# Editing a minibinder against a Sphingobacteriaceae sigma factor

The target, a sigma-70 family RNA polymerase sigma factor: MKTKLELAQLWNCALGGDVRAFGIIHDALYPSVYRSVLKLTKDEDVASDLVQDLFVRMWIKRSKIGDIDCVNQYFMVSAKSIVFNHLKKMSVFTVSLHETSSTLCDPSPEKEMIERETDLLHIKNFKTALSNLPDRQREVLLMKYHLGYSYCEIEAKTGIRYQSIANHLYRATIKLKSDLGKVAKPGKYFTLA

The starting binder, an 82-residue miniprotein: MSDLLSSDLSFEEFLSFYLNILAPIIDVLRGEFEAAGDEEERKKFFKKMGFKDVDDYKEFIKDMEERKARLSRLLIRYRAQQ

The predicted pose of the binder on its target:
């Protein structure tokens, strides 16, 4: 069992090329990472492959990643990203984040599951609201709420100062509040006809 | 980073992302409303956030909570059928 400080020290050694230090990180984190990935994939063979891919990628990219304060959390967030990218390749239906038009308007199994017109309007409303955000705000939102990064991890990955990240997220939240509140209730459309 | 902006989200990922954003919207609004210590600070909050009055604020929060609950149920159903 390794402390936060011990993992950070081992990671710094790995940055210098110390393969043995990285091996210690691997052995310390593998059980928790595997368990989390297995819970998401529900397939032992897939989970094993994705976890192996994670550790290989972390080793290869270590110089680009640089210092990590919370190594355990960084690996866990990276594992979630790898799993979601894997599941994305399995999906028949996708949603573009940069366009106002949506595959949700097309006939699809996903649209047929949406039994209430109100829920469909809310989903379409969110896609539109995201497209109205400045690129930097949308990027930080995705890192925080899709990829699950902490403020420190976003700072580590982007070089943006903590306070500027907080300001981007706050402004994005307020803009989304405004745009999400503009959805008309279903009854209004009936009265217009 | 540009890869993230240009990537497509699966339907499941998109719903999860939406649910993850609704919570902080609600939390920011509640936090600022509760931090407003008197009627003048509350009026400033409503003006800043575009609320007409406390009833408008409460209705917005109720709508967001209901939206969150409905989307959460949809996500559960979607996952169960995959």
């Amino acid at each position: 069992m390794k402390t936060k400080l011990e993992l950070a020290q081992l990671w710094n050694c790995a940055l210098g090329g110390d393969v043995r230090a990285f091996g210690i990180i691997h052995d310390a984190l593998y059980p928790s990472v595997y368990r989390s990935v297995l819970k998401l994939t529900k397939d032992e063979d897939v989970a094993s492959d994705l976890v192996q891919d994670l550790f290989v990628r972390m080793w290869i990219k270590r110089s680009k990643i640089g210092d990590i304060d919370c190594v355990n959390q960084y690996f866990m967030v990276s594992a979630k990203s790898i799993v979601f990218n894997h599941l994305k390749k399995m999906s028949v239906f996708t949603v573009s984040l940069h366009e106002t038009s949506s595959t949700l308007c097309d006939p699809s199994p996903e649209k047929e599951m949406i039994e209430r017109e109100t829920d469909l309007l809310h989903i379409k409303n969110f896609k539109t609201a995201l497209s109205n955000l400045p690129d930097r705000q949308r990027e930080v939102l995705l890192m925080k709420y899709h990829l699950g990064y902490s403020y420190c991890e976003i700072e580590a990955k982007t070089g943006i100062r903590y306070q500027s990240i907080a300001n981007h997220l706050y402004r994005a939240t307020i803009k989304l509040k405004s745009d999400l509140g503009k959805v008309a209730k279903p009854g209004k459309y009936f009265t217009l006809a | 980073m540009s890869d993230l902006l240009s990537s497509d989200l699966s339907f499941e990922e998109f719903l999860s992302f939406y649910l993850n954003i609704l919570a902080p919207i609600i939390d920011v609004l509640r936090g600022e409303f509760e931090a407003a210590g008197d009627e003048e600070e509350r009026k400033k909050f409503f003006k800043k956030m575009g609320f007409k009055d406390v009833d408008d604020y409460k209705e917005f929060i109720k709508d967001m909570e209901e939206r969150k609950a409905r989307l959460s149920r949809l996500l559960i159903r979607y996952r169960a059928q995959q």

The site is mostly helical. The binder's first helix lies along a hydrophobic surface that includes target Ile123, Phe126, Leu130, Leu142 and Tyr145, and continues toward target Tyr170 and Lys177. Its N-terminal loop sits near target Leu142, and its third helix passes target Lys177, His122 and Asp119.

All structures here are computed, and each change in binding is a model's prediction rather than a measurement. Every edit is in the binder, and each mutant is built from and compared with the best design so far.

## 1. Lys62→Arg, Arg77→Glu

Both positions are in the third helix, where Lys62 has no consistent partner and Arg77 only grazes target Met113. Predicted binding is weaker, so the starting design stays.

Glu77 forms a salt bridge with target Arg116, while Arg62 remains free. However, the binder moves and its N-terminal loop loses contact with target Asp135, Glu139 and Leu147, which may outweigh the new charge pair.

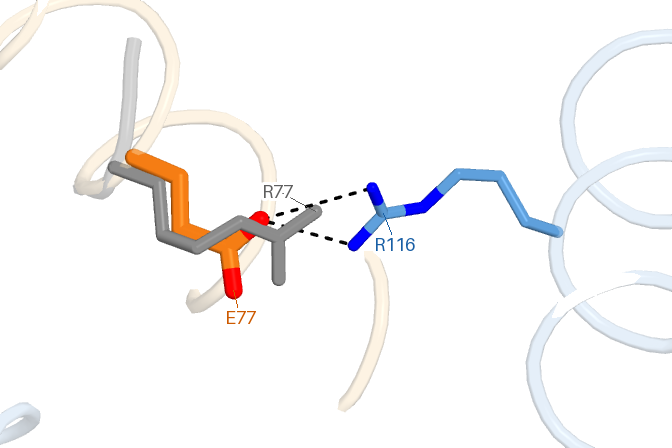
Arg77→Glu beside target Arg116, with the old side chain gray, the new one orange and the target blue. Throughout, dashed lines are the polar contacts of just the one model drawn; the text counts only contacts that most of the models share.

## 2. Ser6→Pro, Phe60→Tyr, Lys62→Glu

Loop residue Ser6 brushes target His98, Phe60 rests against target Lys177 and Gly181, and Lys62 is unengaged. This mutant is predicted to stabilize the complex and becomes the best design so far.

Pro6 settles against target Leu130, Arg138 and Leu142, and binder Leu9 also reaches that Leu142. Tyr60 keeps the old packing and adds a hydrogen bond to the backbone of target Lys177. Glu62 finds no partner. A rigid, nonpolar proline and an added hydroxyl are both plausible gains, but their effects cannot be separated.

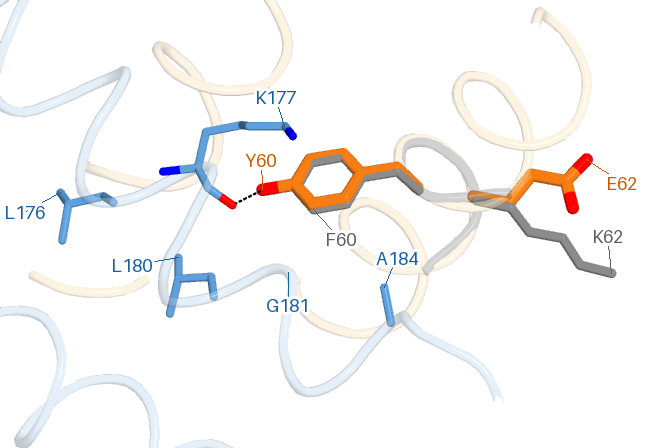
Phe60→Tyr and Lys62→Glu, shown with target Leu176, Lys177, Leu180, Gly181 and Ala184.

## 3. Tyr60→Phe, Leu74→Met, Arg77→Glu

Tyr60 bonds to the backbone of target Lys177. Further along the third helix, Leu74 touches target Asp119 and Arg77 now forms a salt bridge with it. The combination is predicted to be severely damaging and is dropped.

Phe60 cannot make the hydrogen bond, and Glu77 loses the salt bridge, though Met74 extends to target Ile123. The binder's loop also loses some packing. Giving up polar contacts probably hurts, although no single edit can be blamed.

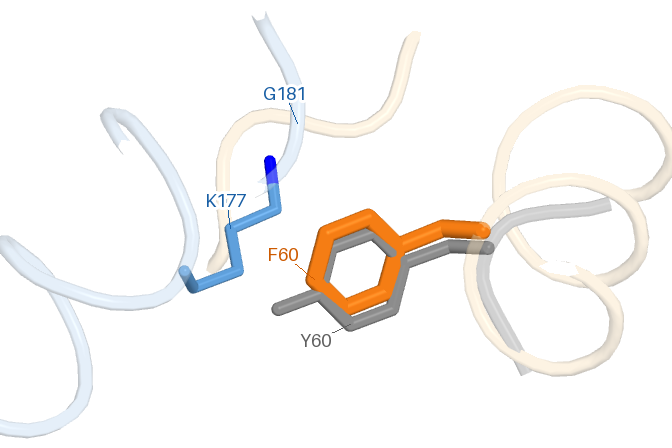
Tyr60→Phe next to target Lys177 and Gly181.

## 4. Pro24→Ala, Glu62→Arg

Pro24, within the first helix, leans on target Tyr145, while Glu62 makes no regular contact. Predicted binding is improved, and both edits carry forward.

Ala24 still touches target Tyr145, Arg62 stays free, and binder Arg77 actually loses its salt bridge. The contacts do not explain the gain. One possibility is a better helix, since alanine restores the backbone NH that proline lacks.

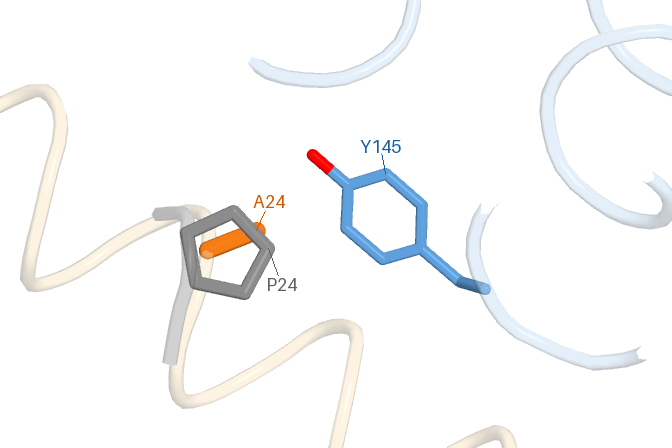
Pro24→Ala against target Tyr145.

## 5. Met1→Tyr, Tyr18→His, Ala24→Ile

Met1 skims target Glu139, and Ala24 touches target Tyr145. In the first helix, Tyr18 lies against target His122, Ile123 and Phe126 and bonds to the His122 backbone. These edits are predicted to be tolerated, but with no clear gain they are not kept.

Tyr1 hydrogen-bonds to target Glu139, and Ile24 stays on target Tyr145. His18 retains packing with target His122 and Phe126 but loses the hydrogen bond. Gains and losses may be cancelling.

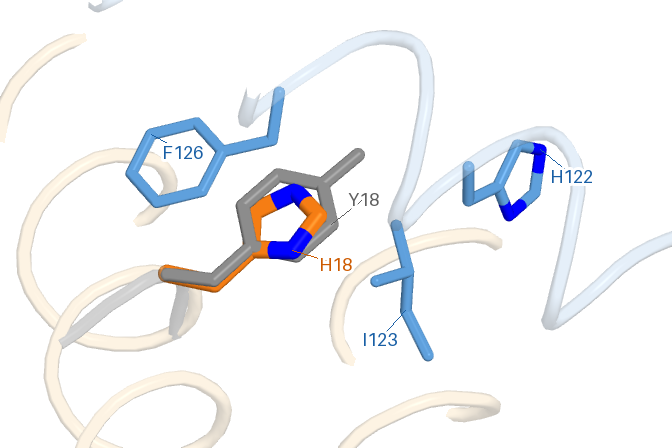
Tyr18→His among target His122, Ile123 and Phe126.

## 6. Phe17→Leu, Phe51→Asp, Lys52→Leu

Phe17, in the first helix, nestles among target Phe126, Leu130, Leu141, Leu142, Tyr145 and His146. In the loop before the third helix, Phe51 touches target Lys177 and Lys52 is free. Predicted binding is much weaker, and the mutant is discarded.

Leu17 no longer reaches target Leu130 or Leu141, and Asp51 leaves target Lys177. Leu52 finds target Tyr189 and Phe190, apparently without making up the loss. An underfilled pocket and the missing ring at position 51 are both likely costs.

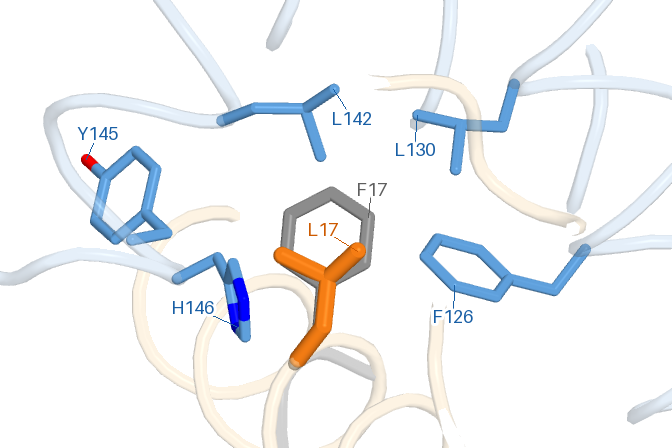
Phe17→Leu surrounded by target Phe126, Leu130, Leu142, Tyr145 and His146.

## 7. Leu5→Ser, Lys52→Leu

Loop residue Leu5 only grazes target Leu142, and Lys52 has no partner. Predicted binding is essentially unchanged, so neither edit is adopted.

Ser5 makes the same glancing contact, and this time Leu52 stays off the target. Both positions look peripheral, which suggests that the previous mutant's loss came from its edits at 17 or 51.

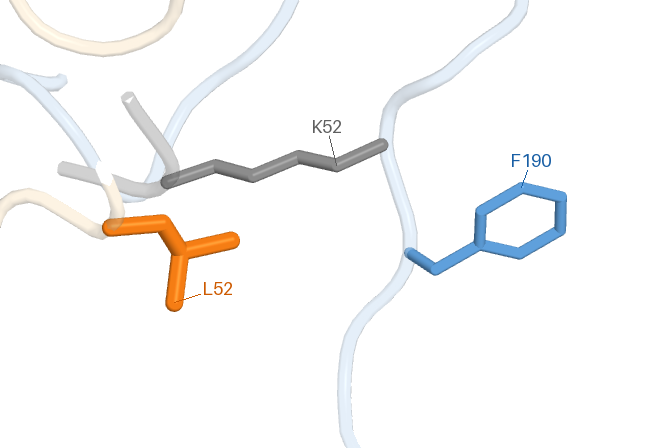
Lys52→Leu, shown with target Phe190.

## 8. Asp56→Glu, Arg70→Leu

In the third helix, Asp56 is unengaged, while Arg70 touches target Glu115 and forms a salt bridge with target Asp119. The pair is predicted to be tolerated, and the best design so far stands.

Glu56 remains free. Leu70 gives up the salt bridge and lies against target Glu115 and Thr118. The charge pair seems dispensable, perhaps because water competes for it at the edge of the site.

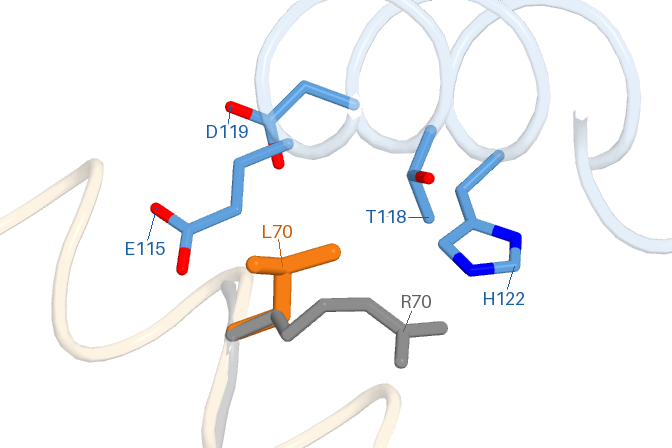
Arg70→Leu near target Glu115, Thr118, Asp119 and His122.

## 9. Met49→Val, Gly50→Ile, Phe51→Trp

Met49, ending the second helix, touches target Ile174 and bonds through its backbone to target Lys177. Gly50 has no partner, and Phe51 rests on that same lysine. The mutant is predicted to destabilize the complex and is set aside.

Val49 keeps the backbone bond but falls short of target Ile174. Ile50 and Trp51 add little, and binder Lys48 loses its bond to target Tyr170. Branched side chains may also strain a turn that glycine accommodates easily.

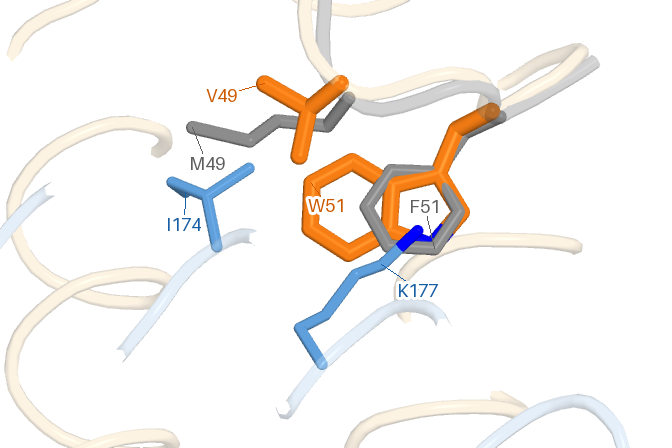
Met49→Val and Phe51→Trp beside target Ile174 and Lys177.

## 10. Tyr18→Ile, Ile21→Phe, Leu29→Trp

Along the first helix, Tyr18 engages target His122, Ile123 and Phe126; Ile21 meets target Phe126, Leu141 and Tyr145; and Leu29 touches target Lys177. Predicted binding is sharply reduced, and the edits are dropped.

Ile18 holds on to target Phe126 alone. Phe21 and Trp29 both reach target Thr173, but binder Ile25, between them, loses target Leu176 and Lys177. The larger rings may displace a helix that already fits.

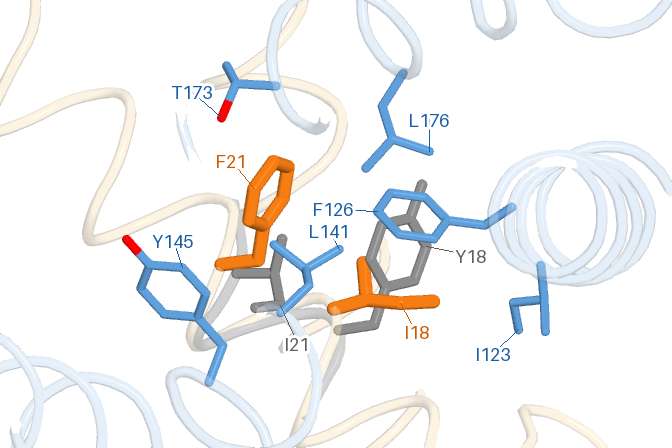
Ile21→Phe and Tyr18→Ile with target Ile123, Phe126, Leu141, Tyr145, Thr173 and Leu176.

## 11. Leu9→Ile, Tyr18→Phe, Leu22→Ser

Loop residue Leu9 touches target Leu142 and His146, Tyr18 bonds to the backbone of target His122, and Leu22 brushes target Leu180. This set is predicted to be highly damaging and is not kept.

Ile9 loses target Leu142, Phe18 keeps its packing without the hydrogen bond, and Ser22 leaves the target. Binder Pro6 and Tyr60 lose contacts too. The His18 mutant lacked the same hydrogen bond and was tolerated, so the wider loosening may matter more.

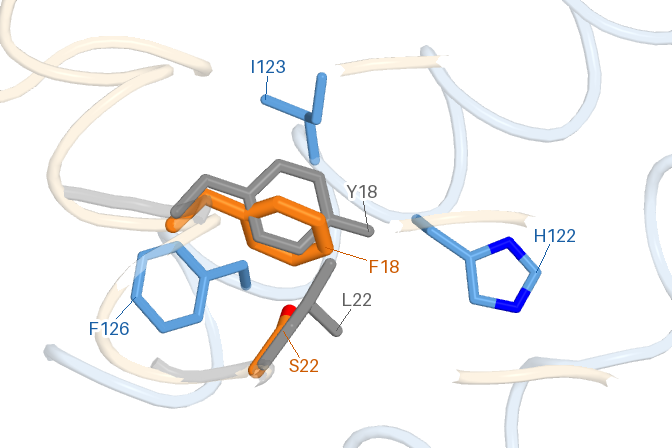
Tyr18→Phe against target His122, Ile123 and Phe126.

## 12. Gly50→Lys, Glu59→Tyr, Arg70→His

Gly50 is free, Glu59 in the third helix skims target Lys185, and Arg70 pairs with target Asp119. Predicted binding stays about level, so nothing carries forward.

Lys50, Tyr59 and His70 all make only glancing contacts. Again the salt bridge at position 70 disappears without evident cost, and position 50 apparently does not require glycine.

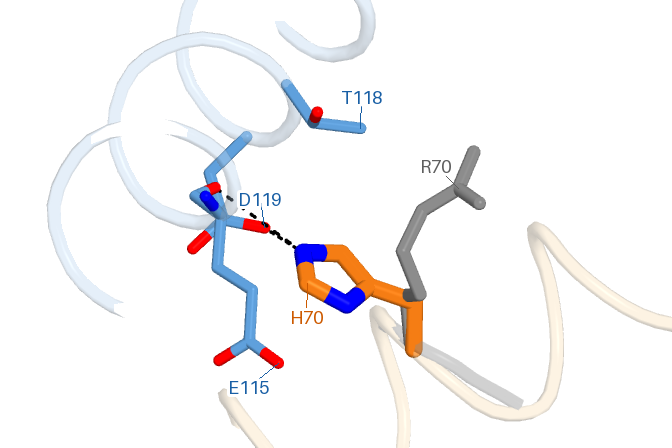
Arg70→His near target Glu115, Thr118 and Asp119.

## 13. Lys48→His, Arg70→Tyr

Lys48, in the second helix, hydrogen-bonds to target Tyr170, while Arg70 sits by target Glu115 and Asp119. Predicted binding is reduced, and the mutant is dropped.

His48 only grazes target Tyr170. Tyr70 bonds to target Asp119 and the Glu115 backbone and presses against target His122, whose bond with binder Tyr18 disappears. The lost Lys48 bond or crowding by the new ring could be responsible.

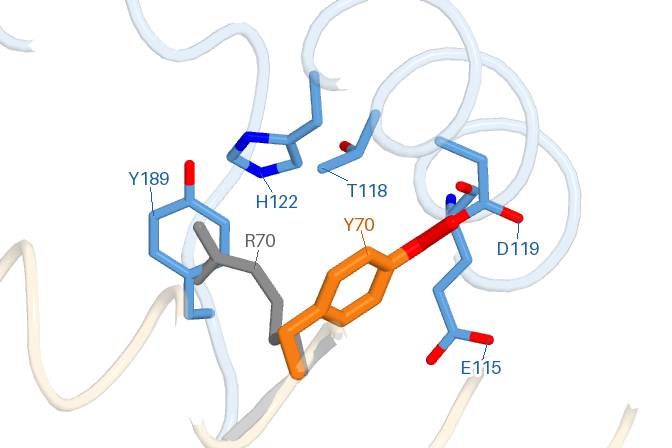
Arg70→Tyr with target Glu115, Thr118, Asp119, His122 and Tyr189.

## 14. Asn20→Val, Ile25→Leu, Tyr60→Glu

In the first helix, Asn20 bonds to the backbone of target Tyr145, and Ile25 fits against target Thr173, Leu176 and Lys177. Tyr60 bonds to that lysine's backbone. The mutant is predicted to destabilize the complex greatly and is discarded.

Val20 cannot make asparagine's hydrogen bond, and Leu25 trades target Leu176 for Leu180. Glu60 gains a salt bridge with target Lys177 and a bond to the Lys182 backbone. These apparently fail to replace the original bonds and close fit.

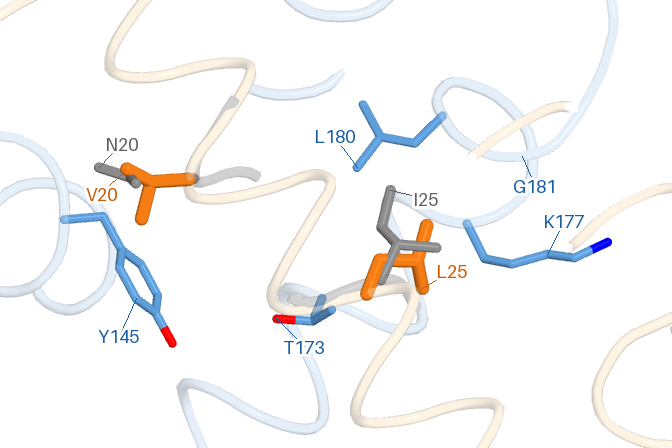
Ile25→Leu and Asn20→Val with target Tyr145, Thr173, Lys177, Leu180 and Gly181.

## 15. Phe11→Met, Lys52→Val

Phe11 begins the first helix and touches target Ile123, while Lys52 is unengaged. Predicted binding is about the same, and neither edit is retained.

Met11 only brushes target Ile123, and Val52 stays free. The ring at position 11 seems to contribute little. Binder Leu9 also slips off target Leu142, so that contact alone is unlikely to be decisive.

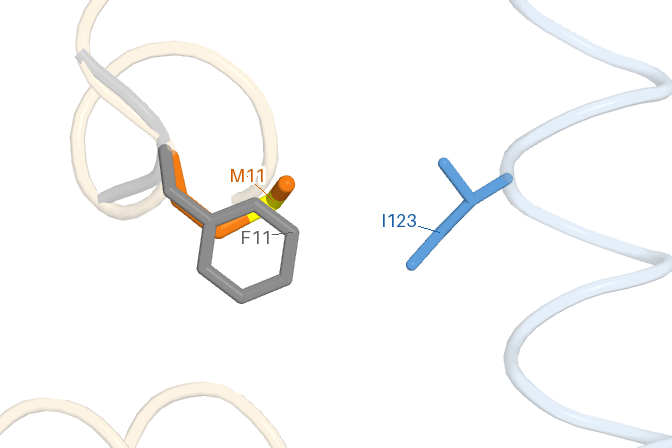
Phe11→Met beside target Ile123.

## 16. Pro6→Leu, Tyr18→Arg, Ala24→Leu

Pro6 rests on target Leu130, Arg138 and Leu142; Tyr18 on target His122, Ile123 and Phe126; and Ala24 on target Tyr145. Together the edits are predicted to be damaging, so they are left behind.

Leu6 loses target Arg138, and Leu24 gains no partners. Arg18 swaps target His122 for a salt bridge with Asp119, while binder Phe17 loses target Phe126. The new charge pair probably cannot offset the disturbed packing.

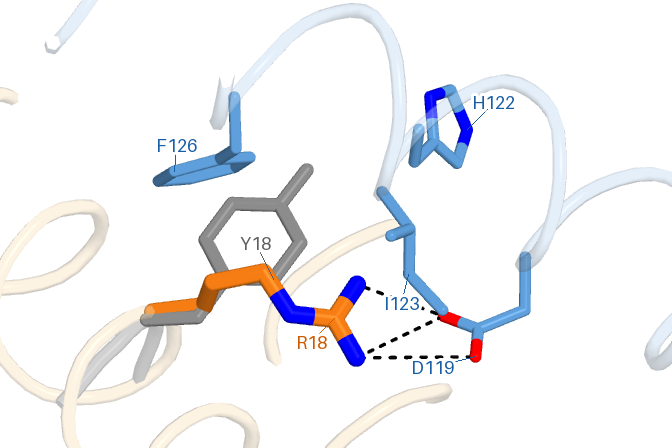
Tyr18→Arg with target Asp119, His122, Ile123 and Phe126.

## 17. Ala24→Pro, Glu32→Gln

Ala24 touches target Tyr145, and Glu32, later in the same helix, both lies against and hydrogen-bonds to target Tyr170. Predicted binding is weaker, and the edits are not kept.

Pro24 still meets target Tyr145. Gln32 keeps the hydrogen bond but loses the packing, and binder Lys48 lets go of target Tyr170. The result fits the idea that proline disturbs this helix, though the looser hold on the tyrosine could also explain it.

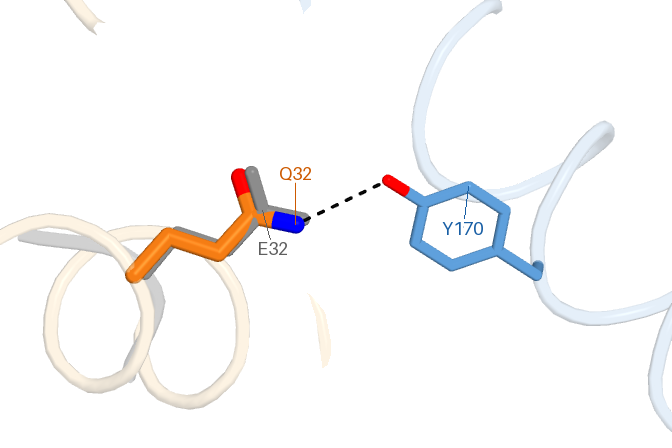
Glu32→Gln next to target Tyr170.

## What this target wants from a binder

The best design overall is mutant 4: MSDLLPSDLSFEEFLSFYLNILAAIIDVLRGEFEAAGDEEERKKFFKKMGFKDVDDYKEYIRDMEERKARLSRLLIRYRAQQ

It differs from the start by Ser6→Pro, Pro24→Ala, Phe60→Tyr and Lys62→Arg. Its predicted binding is much stronger, and the interface is modelled with confidence.

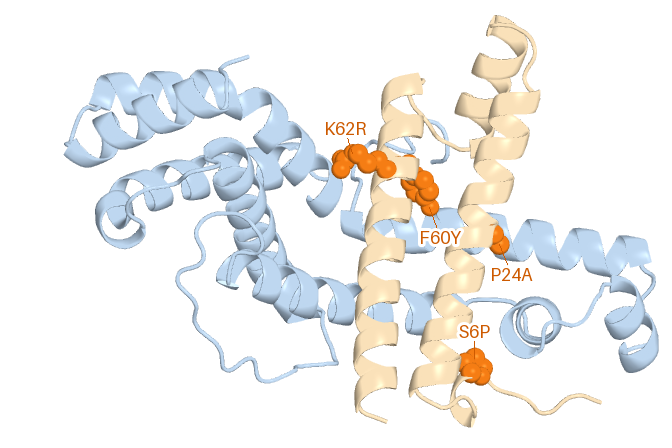
The final complex, with the target pale blue, the binder pale orange and the side chains that differ from the start as orange spheres.

Most edits were tested in groups, so individual preferences are inferences. The predictions favor a regular first helix with a closely fitted hydrophobic face. Binder Phe14, Phe17 and Ile21 gather around target Phe126, with the Phe17 ring reaching target Leu130 and Leu141, and binder Ile25 fits against target Leu176. Tyrosine suits position 18, where histidine is the only replacement seen in a tolerated mutant. Alanine is enough at 24, and proline suits loop position 6, against target Leu130, Arg138 and Leu142.

Around that core, the favored design uses side-chain hydrogen bonds: binder Asn20 to the backbone of target Tyr145, binder Tyr60 to the backbone of target Lys177, and binder Glu32 and Lys48 to target Tyr170. Binder Met49 and Phe51 supply nonpolar packing against target Ile174 and Lys177. Binder positions 5, 11, 52 and 56 look permissive, and 70 accepts leucine or histidine.

The predictions argue against shrinking Phe17, crowding the first helix with larger rings, putting proline at 24, or trading fitted packing and backbone hydrogen bonds for new salt bridges.